The target is an MTH865 family protein from Haloarchaeobius.

Target sequence: MDDDAVERELRAQLTAALESAEYPVADPFDLVPAIPGGPQTRFEVGEERYSAMELAVRLADYQSFPYESVDEVVDDVIAAMREEGLL

Starting binder sequence: RRPSNANAGAAKRALLEALDRNLESDEALLVVEAGGYLVRLLFGKLPDGTVAFALGVADADEPDRPQIFAHRVPLRDFRRSVESSLERALQ

This is the structural model for those sequences.
Amino acid sequence: MDDDAVERELRAQLTAALESAEYPVADPFDLVPAIPGGPQTRFEVGEERYSAMELAVRLADYQSFPYESVDEVVDDVIAAMREEGLL
Amino acid sequence: RRPSNANAGAAKRALLEALDRNLESDEALLVVEAGGYLVRLLFGKLPDGTVAFALGVADADEPDRPQIFAHRVPLRDFRRSVESSLERALQ
């Protein structure tokens, strides 16, 4: 699977998971618990899997709360994962 | 801004007591309000034997302005790491 396809599929997973939150979200405590599968929800990234809670911790320094929409938070997660070499 | 005469000891005790009641859980959001603080702990145990957690400590009157600590630690270090993070936030 090429890198564009990996990112596109991850974006769809993140959007589906994070659209359930009530926007605007002020901090991780308003975001991660709102995910339907909870903090243990897994995201597929190529052949790797990451839990929501693992990503929240690994990407903590890249977050820019508050977020006004699901697209805003998903864009930041994708950008942060690129910076960390996870994409 | 932090209250000048808040009771950090009460906040620490309340959060650690809540954690002790939930140490066997694979994931939880624990919320306590004590000593003039709002303290929230979100955690999830990972398959590799570690725990990822985020700790938020805010003035109870300013719940939208937490100081946040985020760590991933071995399960055996989890409680101690939460306590240390909490002590730093409440200093």

All structures here are computed, and every verdict on binding is a prediction from a modeled interface, not a measurement.

The binder's Phe43, in its second strand, only grazes target Met53. Does Phe43→Ser undermine the parent, the best design so far? Yes, predicted binding weakens. Ser43 still grazes Met53, while binder Asp26 and Glu27 lose hydrogen bonds to target Gln40. The effect may be indirect, with the large hydrophobic residue helping to support the binder's sheet.

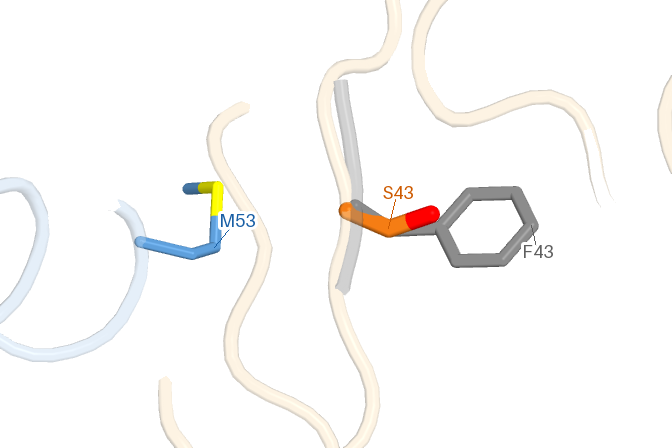
Phe43→Ser beside target Met53, with the old side chain gray, the new one orange and target residues blue. Each close-up shows one of several predicted models, with close polar atoms joined by dashes; only those that persist from model to model count as bonds in the text.

Further along that strand, Leu46 rests against target Glu54. Is Leu46→Ser an upgrade or a downgrade? Neither; the model sees a sideways move. Serine only brushes target Gln40 and Glu54, and binder Asp26 loses its backbone hydrogen bond, so neither original contact seems essential.

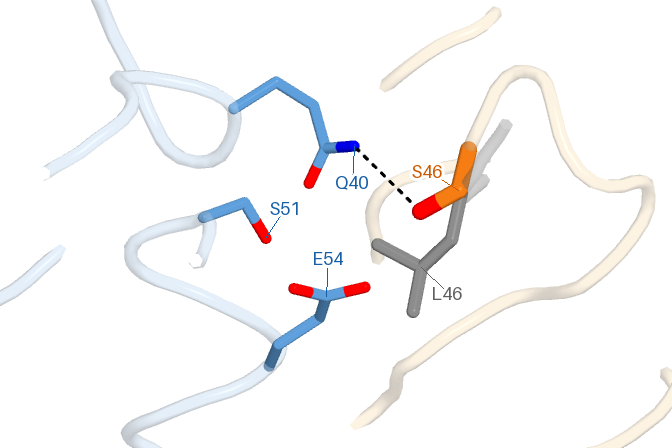
Leu46→Ser with target Gln40, Ser51 and Glu54.

The binder's first-strand Glu27 lies against target Pro39 and Gln40, hydrogen-bonding to the latter's backbone. Its second-strand Leu42 nestles among target Phe29, Val32, Pro33 and Met53. How would binding shift with Glu27→Leu/Leu42→Phe? It would likely weaken sharply. The model cannot place this mutant reliably. Crowding at position 42 is plausible, but either change could be responsible.

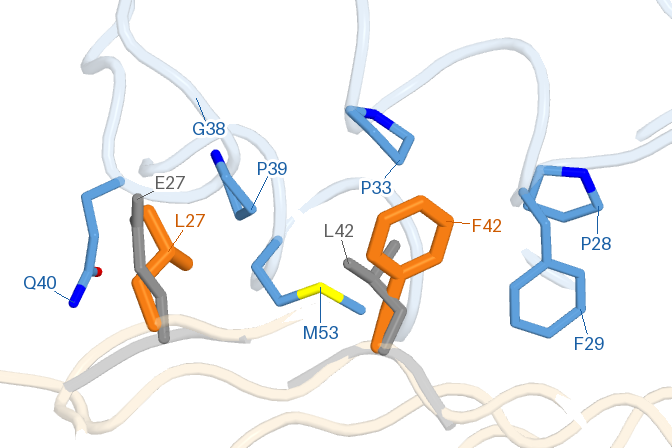
Glu27→Leu/Leu42→Phe laid onto the parent's pose, with target residues including Phe29, Pro33, Pro39, Gln40 and Met53.

Binder Ala70, in the fourth strand, touches target Val57, and Phe43 skims target Met53. Does Phe43→Leu/Ala70→Asp undercut the parent? Yes, the predicted loss is large. Leu43 keeps the faint contact, while Asp70 meets target Ala60. A charge beside nonpolar side chains is the likelier culprit, though the pairing leaves that unproven.

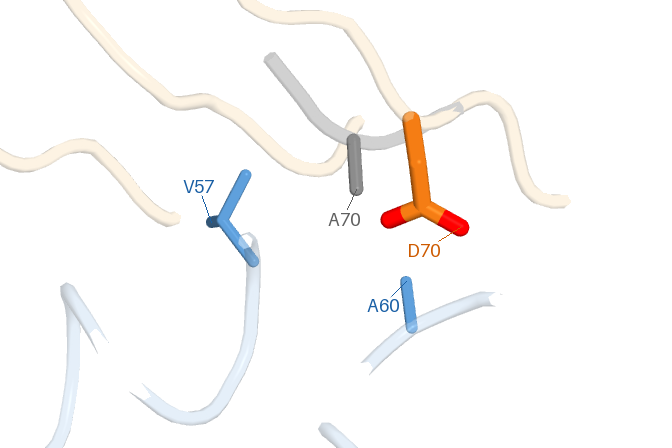
Ala70→Asp with target Val57 and Ala60.

Also in the fourth strand, Ile68 sits against target Pro28 and Phe29. Is Ile68→Met a step up or down? A step down, by prediction. Methionine keeps both partners, so the contacts do not explain it. Perhaps the stiffer, branched isoleucine suits the strand better.

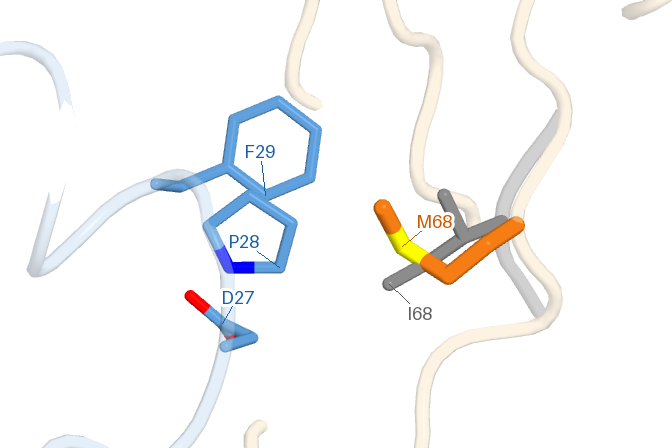
Ile68→Met with target Asp27, Pro28 and Phe29.

Binder Leu42 occupies the hydrophobic patch of target Phe29, Val32, Pro33 and Met53. What would Leu42→Trp do to binding? It would probably weaken it greatly. No trustworthy pose emerges. Both mutants with an aromatic residue here share that result, suggesting room for leucine but not for a bulky ring.

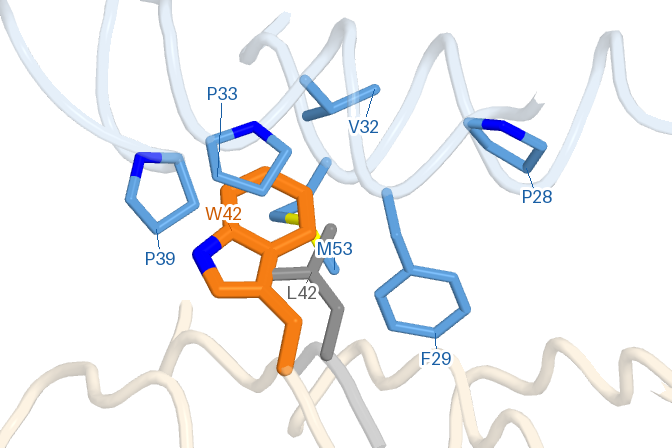
Leu42→Trp with target Pro28, Phe29, Val32, Pro33, Pro39 and Met53.

The binder's second-strand Gly44 makes scant contact with target Gln40 and Met53. Does Gly44→Ile undermine the parent's fit? Yes, predicted binding falls steeply. Isoleucine presses on target Pro39, Gln40 and Met53, but binder Ala52 loses target Met53 and Val57, and Glu27 loses its hydrogen bond. Branching close to the backbone may wedge the surfaces apart.

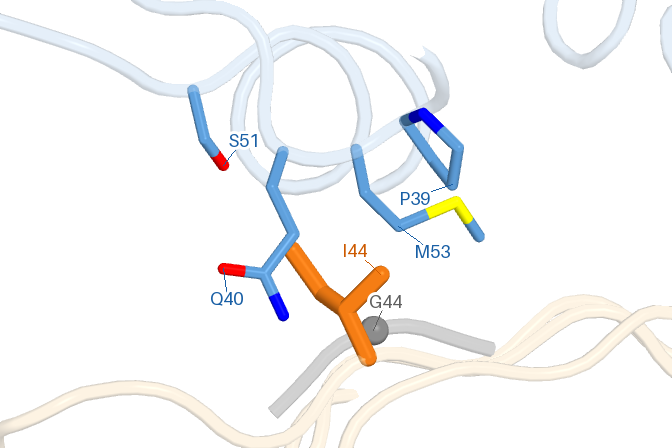
Gly44→Ile with target Pro39, Gln40, Ser51 and Met53.

Binder Ala70 touches target Val57, which neighboring His71 hardly reaches. Is Ala70→Ile/His71→Ile an upgrade or a downgrade? A predicted downgrade. Ile70 adds target Ala60, and Ile71 stays peripheral. However, binder Ile68 leaves target Pro28 and Phe29, and Ala52 leaves Val57. Added bulk may displace useful packing, though neither change is isolated.

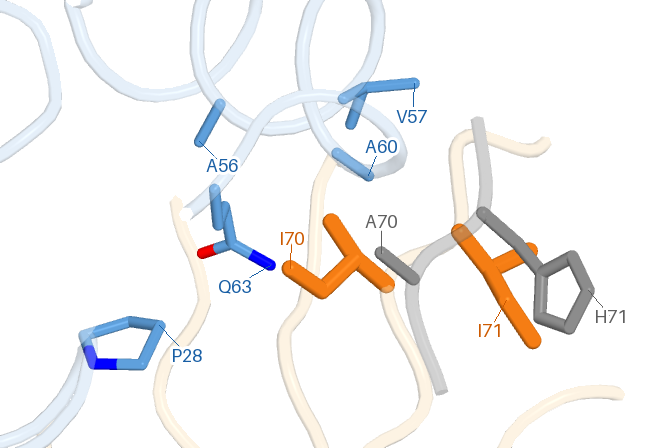
Ala70→Ile/His71→Ile with target residues including Pro28, Val57 and Ala60.

Binder Gly44 offers target Gln40 and Met53 only its backbone. How would binding respond to Gly44→Leu? It would probably not shift. Leucine contacts both, while binder Asp26 and Glu27 give up their bonds to Gln40. Unlike isoleucine, it leaves the contacts of binder Ala52 intact, perhaps because it branches farther from the backbone.

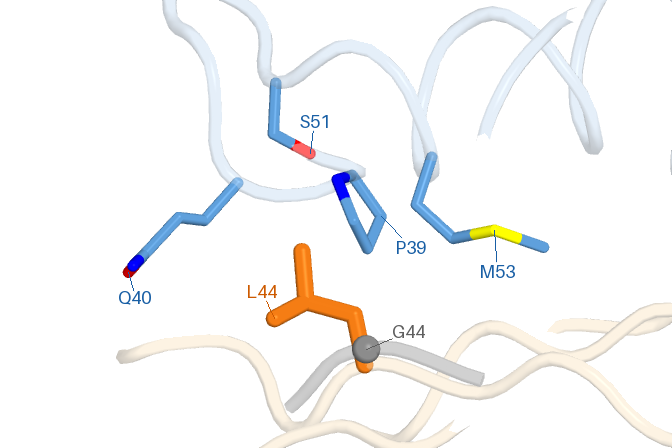
Gly44→Leu with target Pro39, Gln40, Ser51 and Met53.

In the binder's third strand, Ala54 touches only target Phe29. Does Ala54→Phe undermine what the parent does well? No, it builds on it, with stronger predicted binding, and this mutant becomes the parent. The ring reaches target Pro28, Phe29, Met53, Ala56 and Val57, apparently filling a hydrophobic hollow between helices. Binder Leu29 moves from target Pro33 to Phe29, Ile68 trades target Pro28 for Asp27, and Glu27 loses its hydrogen bond.

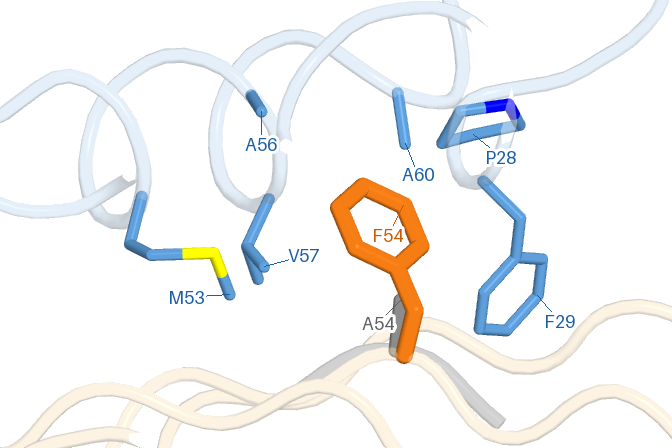
Ala54→Phe with target Pro28, Phe29, Met53, Ala56, Val57 and Ala60.

In the binder's first strand, Glu27 lies along target Pro39 and Gln40, and Leu29 meets target Phe29. Is Glu27→Ser/Leu29→Phe a gain or a loss? A predicted gain, and both changes are carried forward. Ser27 keeps Gln40, while the binder's new Phe29 spans target Phe29 and Pro33. Binder Asp26 gains a hydrogen bond to Gln40 and Leu42 reaches Pro39, although binder Arg40 loses its salt bridge to target Asp27. Broader nonpolar packing may explain the gain, but the credit belongs to the pair.

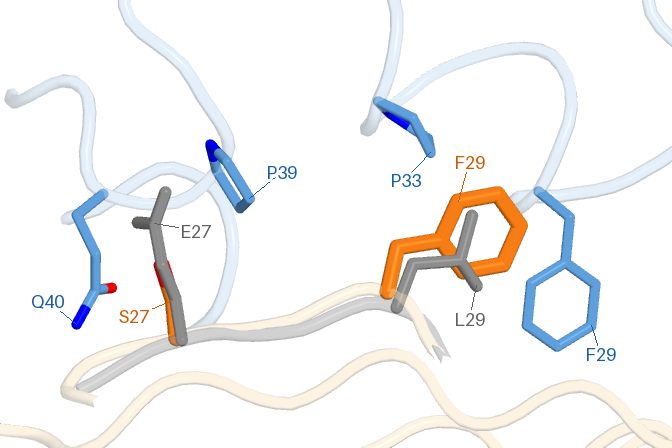
Glu27→Ser/Leu29→Phe with target Phe29, Pro33, Pro39 and Gln40.

The binder's Phe29 covers target Phe29 and Pro33, while Ala70 now only brushes target Val57 and Ala60. How would binding shift with Phe29→Gln/Ala70→Tyr? It would likely weaken. Tyr70 contacts target Pro28 and Ala60 and hydrogen-bonds to Gln63, but Gln29 scarcely reaches the ring's former partners. Lost hydrophobic cover, bulk at position 70, or both could be responsible.

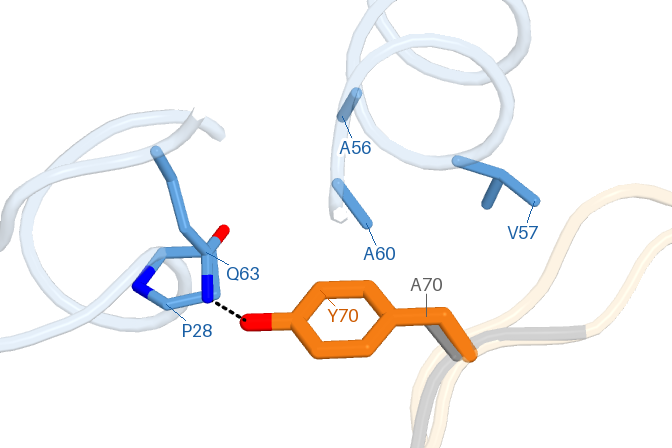
Ala70→Tyr with target Pro28, Ala56, Val57, Ala60 and Gln63.

Binder Gly44 skims target Gln40 and Met53, and Phe54 fills the hollow between the target's helices. Does Gly44→Ser/Phe54→Val erode the parent's fit? Yes, predicted binding declines. Ser44 hydrogen-bonds to Gln40 and touches Met53, and binder Arg40 regains its salt bridge. Val54, however, keeps only target Pro28 and Phe29. An underfilled hollow probably outweighs the polar gains, though serine may share the blame.

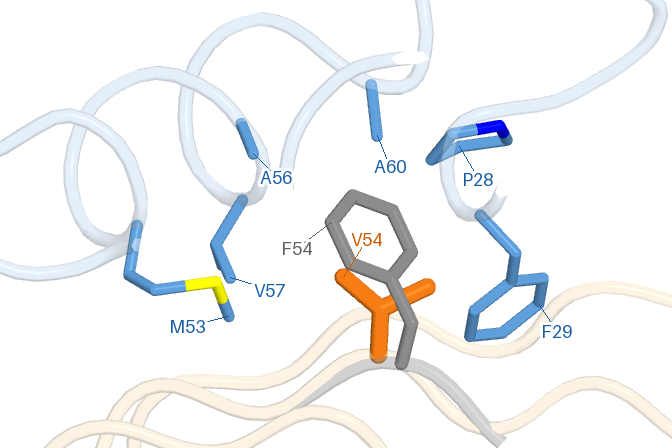
Phe54→Val with target Pro28, Phe29, Met53, Ala56, Val57 and Ala60.

The binder's third-strand Leu55 hardly touches target Phe29. Is Leu55→Asp an upgrade or a downgrade? Neither, according to the model. Aspartate stays equally peripheral. Side chains alternate faces along a strand, so this one probably points away from the hollow.

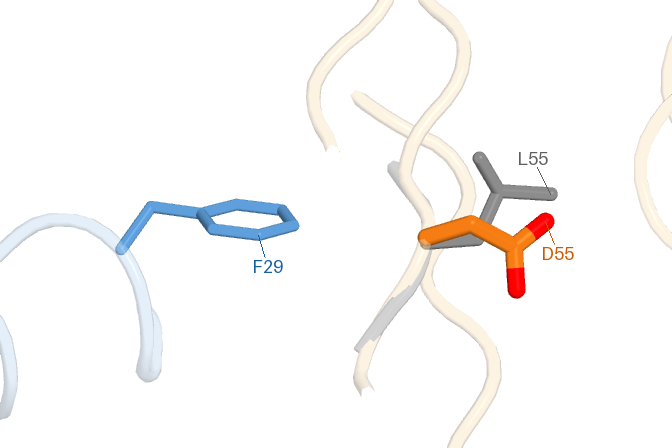
Leu55→Asp beside target Phe29.

Binder Phe54 contacts target Pro28, Phe29, Met53, Ala56 and Val57. What would Phe54→Tyr do to binding? It would likely weaken it. Tyrosine keeps those partners, adds target Ala60, and hydrogen-bonds to Gln63 and the backbone of Ala56. The contacts alone do not explain the decline. Burying a hydroxyl may cost more than those bonds repay.

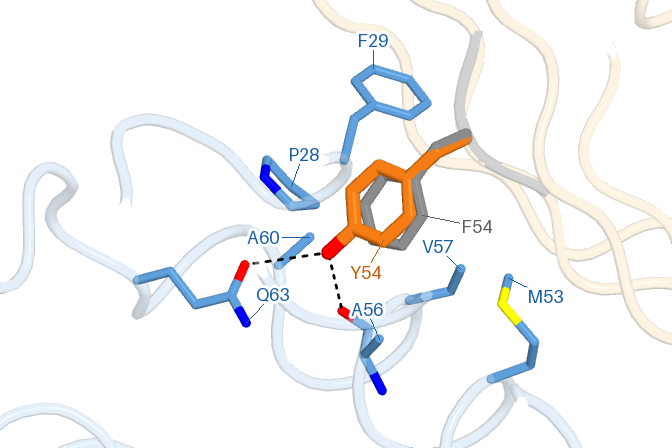
Phe54→Tyr with target Pro28, Phe29, Met53, Ala56, Val57, Ala60 and Gln63.

Binder Phe43 and His71 only graze target Met53 and Val57, respectively. Does Phe43→Ile/His71→Phe set the parent back? No, it keeps pace in the prediction. Both contacts stay faint. Given the earlier serine result, position 43 may need hydrophobic character more than a ring.

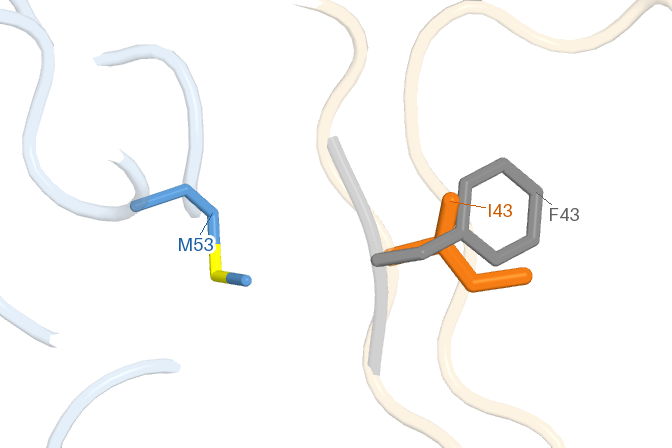
Phe43→Ile beside target Met53.

Binder Phe54 stretches from target Pro28 and Phe29 across to Met53, Ala56 and Val57. Is Phe54→Leu a step up or down? Neither; predicted binding holds about level. Leucine keeps Phe29, Met53 and Val57, and binder Ala70 settles onto Val57. A nonpolar side chain long enough to bridge the helices seems sufficient.

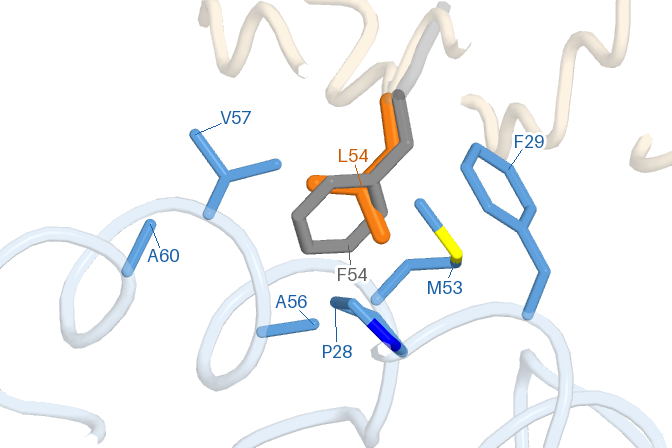
Phe54→Leu with target Pro28, Phe29, Met53, Ala56, Val57 and Ala60.

The binder's second-strand Lys45 hydrogen-bonds through its backbone to target Gln40, and its third-strand Phe53 brushes target Met53 and Val57. How would binding shift with Lys45→Tyr/Phe53→Tyr? It would probably stay put. Tyr45 retains the bond, which needs no particular side chain, and Tyr53 remains marginal.

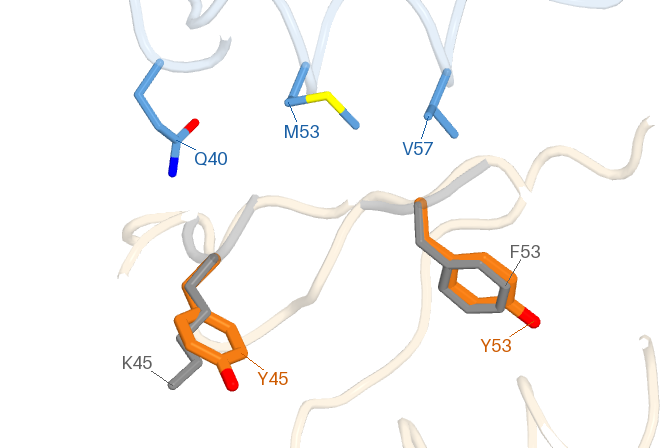
Lys45→Tyr/Phe53→Tyr with target Gln40, Met53 and Val57.

The best design overall carries Glu27→Ser/Leu29→Phe/Ala54→Phe. Its interface is modeled with confidence, and it is predicted to bind far better than the starting design.

Final binder sequence: RRPSNANAGAAKRALLEALDRNLESDSAFLVVEAGGYLVRLLFGKLPDGTVAFFLGVADADEPDRPQIFAHRVPLRDFRRSVESSLERALQ

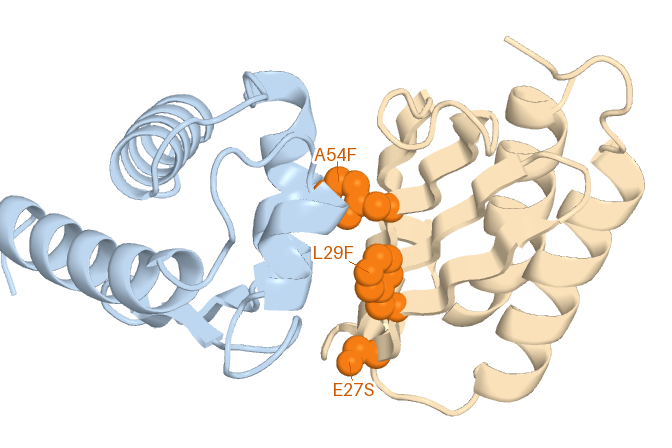
The final complex, with the target pale blue, the binder pale orange and the changed side chains as orange spheres.

Against this target, the predictions favor well-fitted hydrophobic cover of the surface around its Pro28, Phe29, Pro33, Met53 and Val57. On the binder, that means leucine at 42 and phenylalanine or leucine at 54, supported by Ala52 and Ile68. Phenylalanine at 29 is favored together with serine at 27. Position 43 seems to prefer a hydrophobic residue, while 46 and 55 tolerate polar ones. Binder Asp26 and the backbone at 45 hydrogen-bond to target Gln40, but polar contacts appear to matter less than packing.

The predictions argue against aromatic rings at binder position 42, isoleucine at 44, methionine at 68, and tyrosine at 54. Valine at 54 and larger or charged residues at 70 also look unfavorable, though they appear only in paired changes. Extra contacts and hydrogen bonds do not by themselves improve predicted binding, especially when they displace existing hydrophobic packing.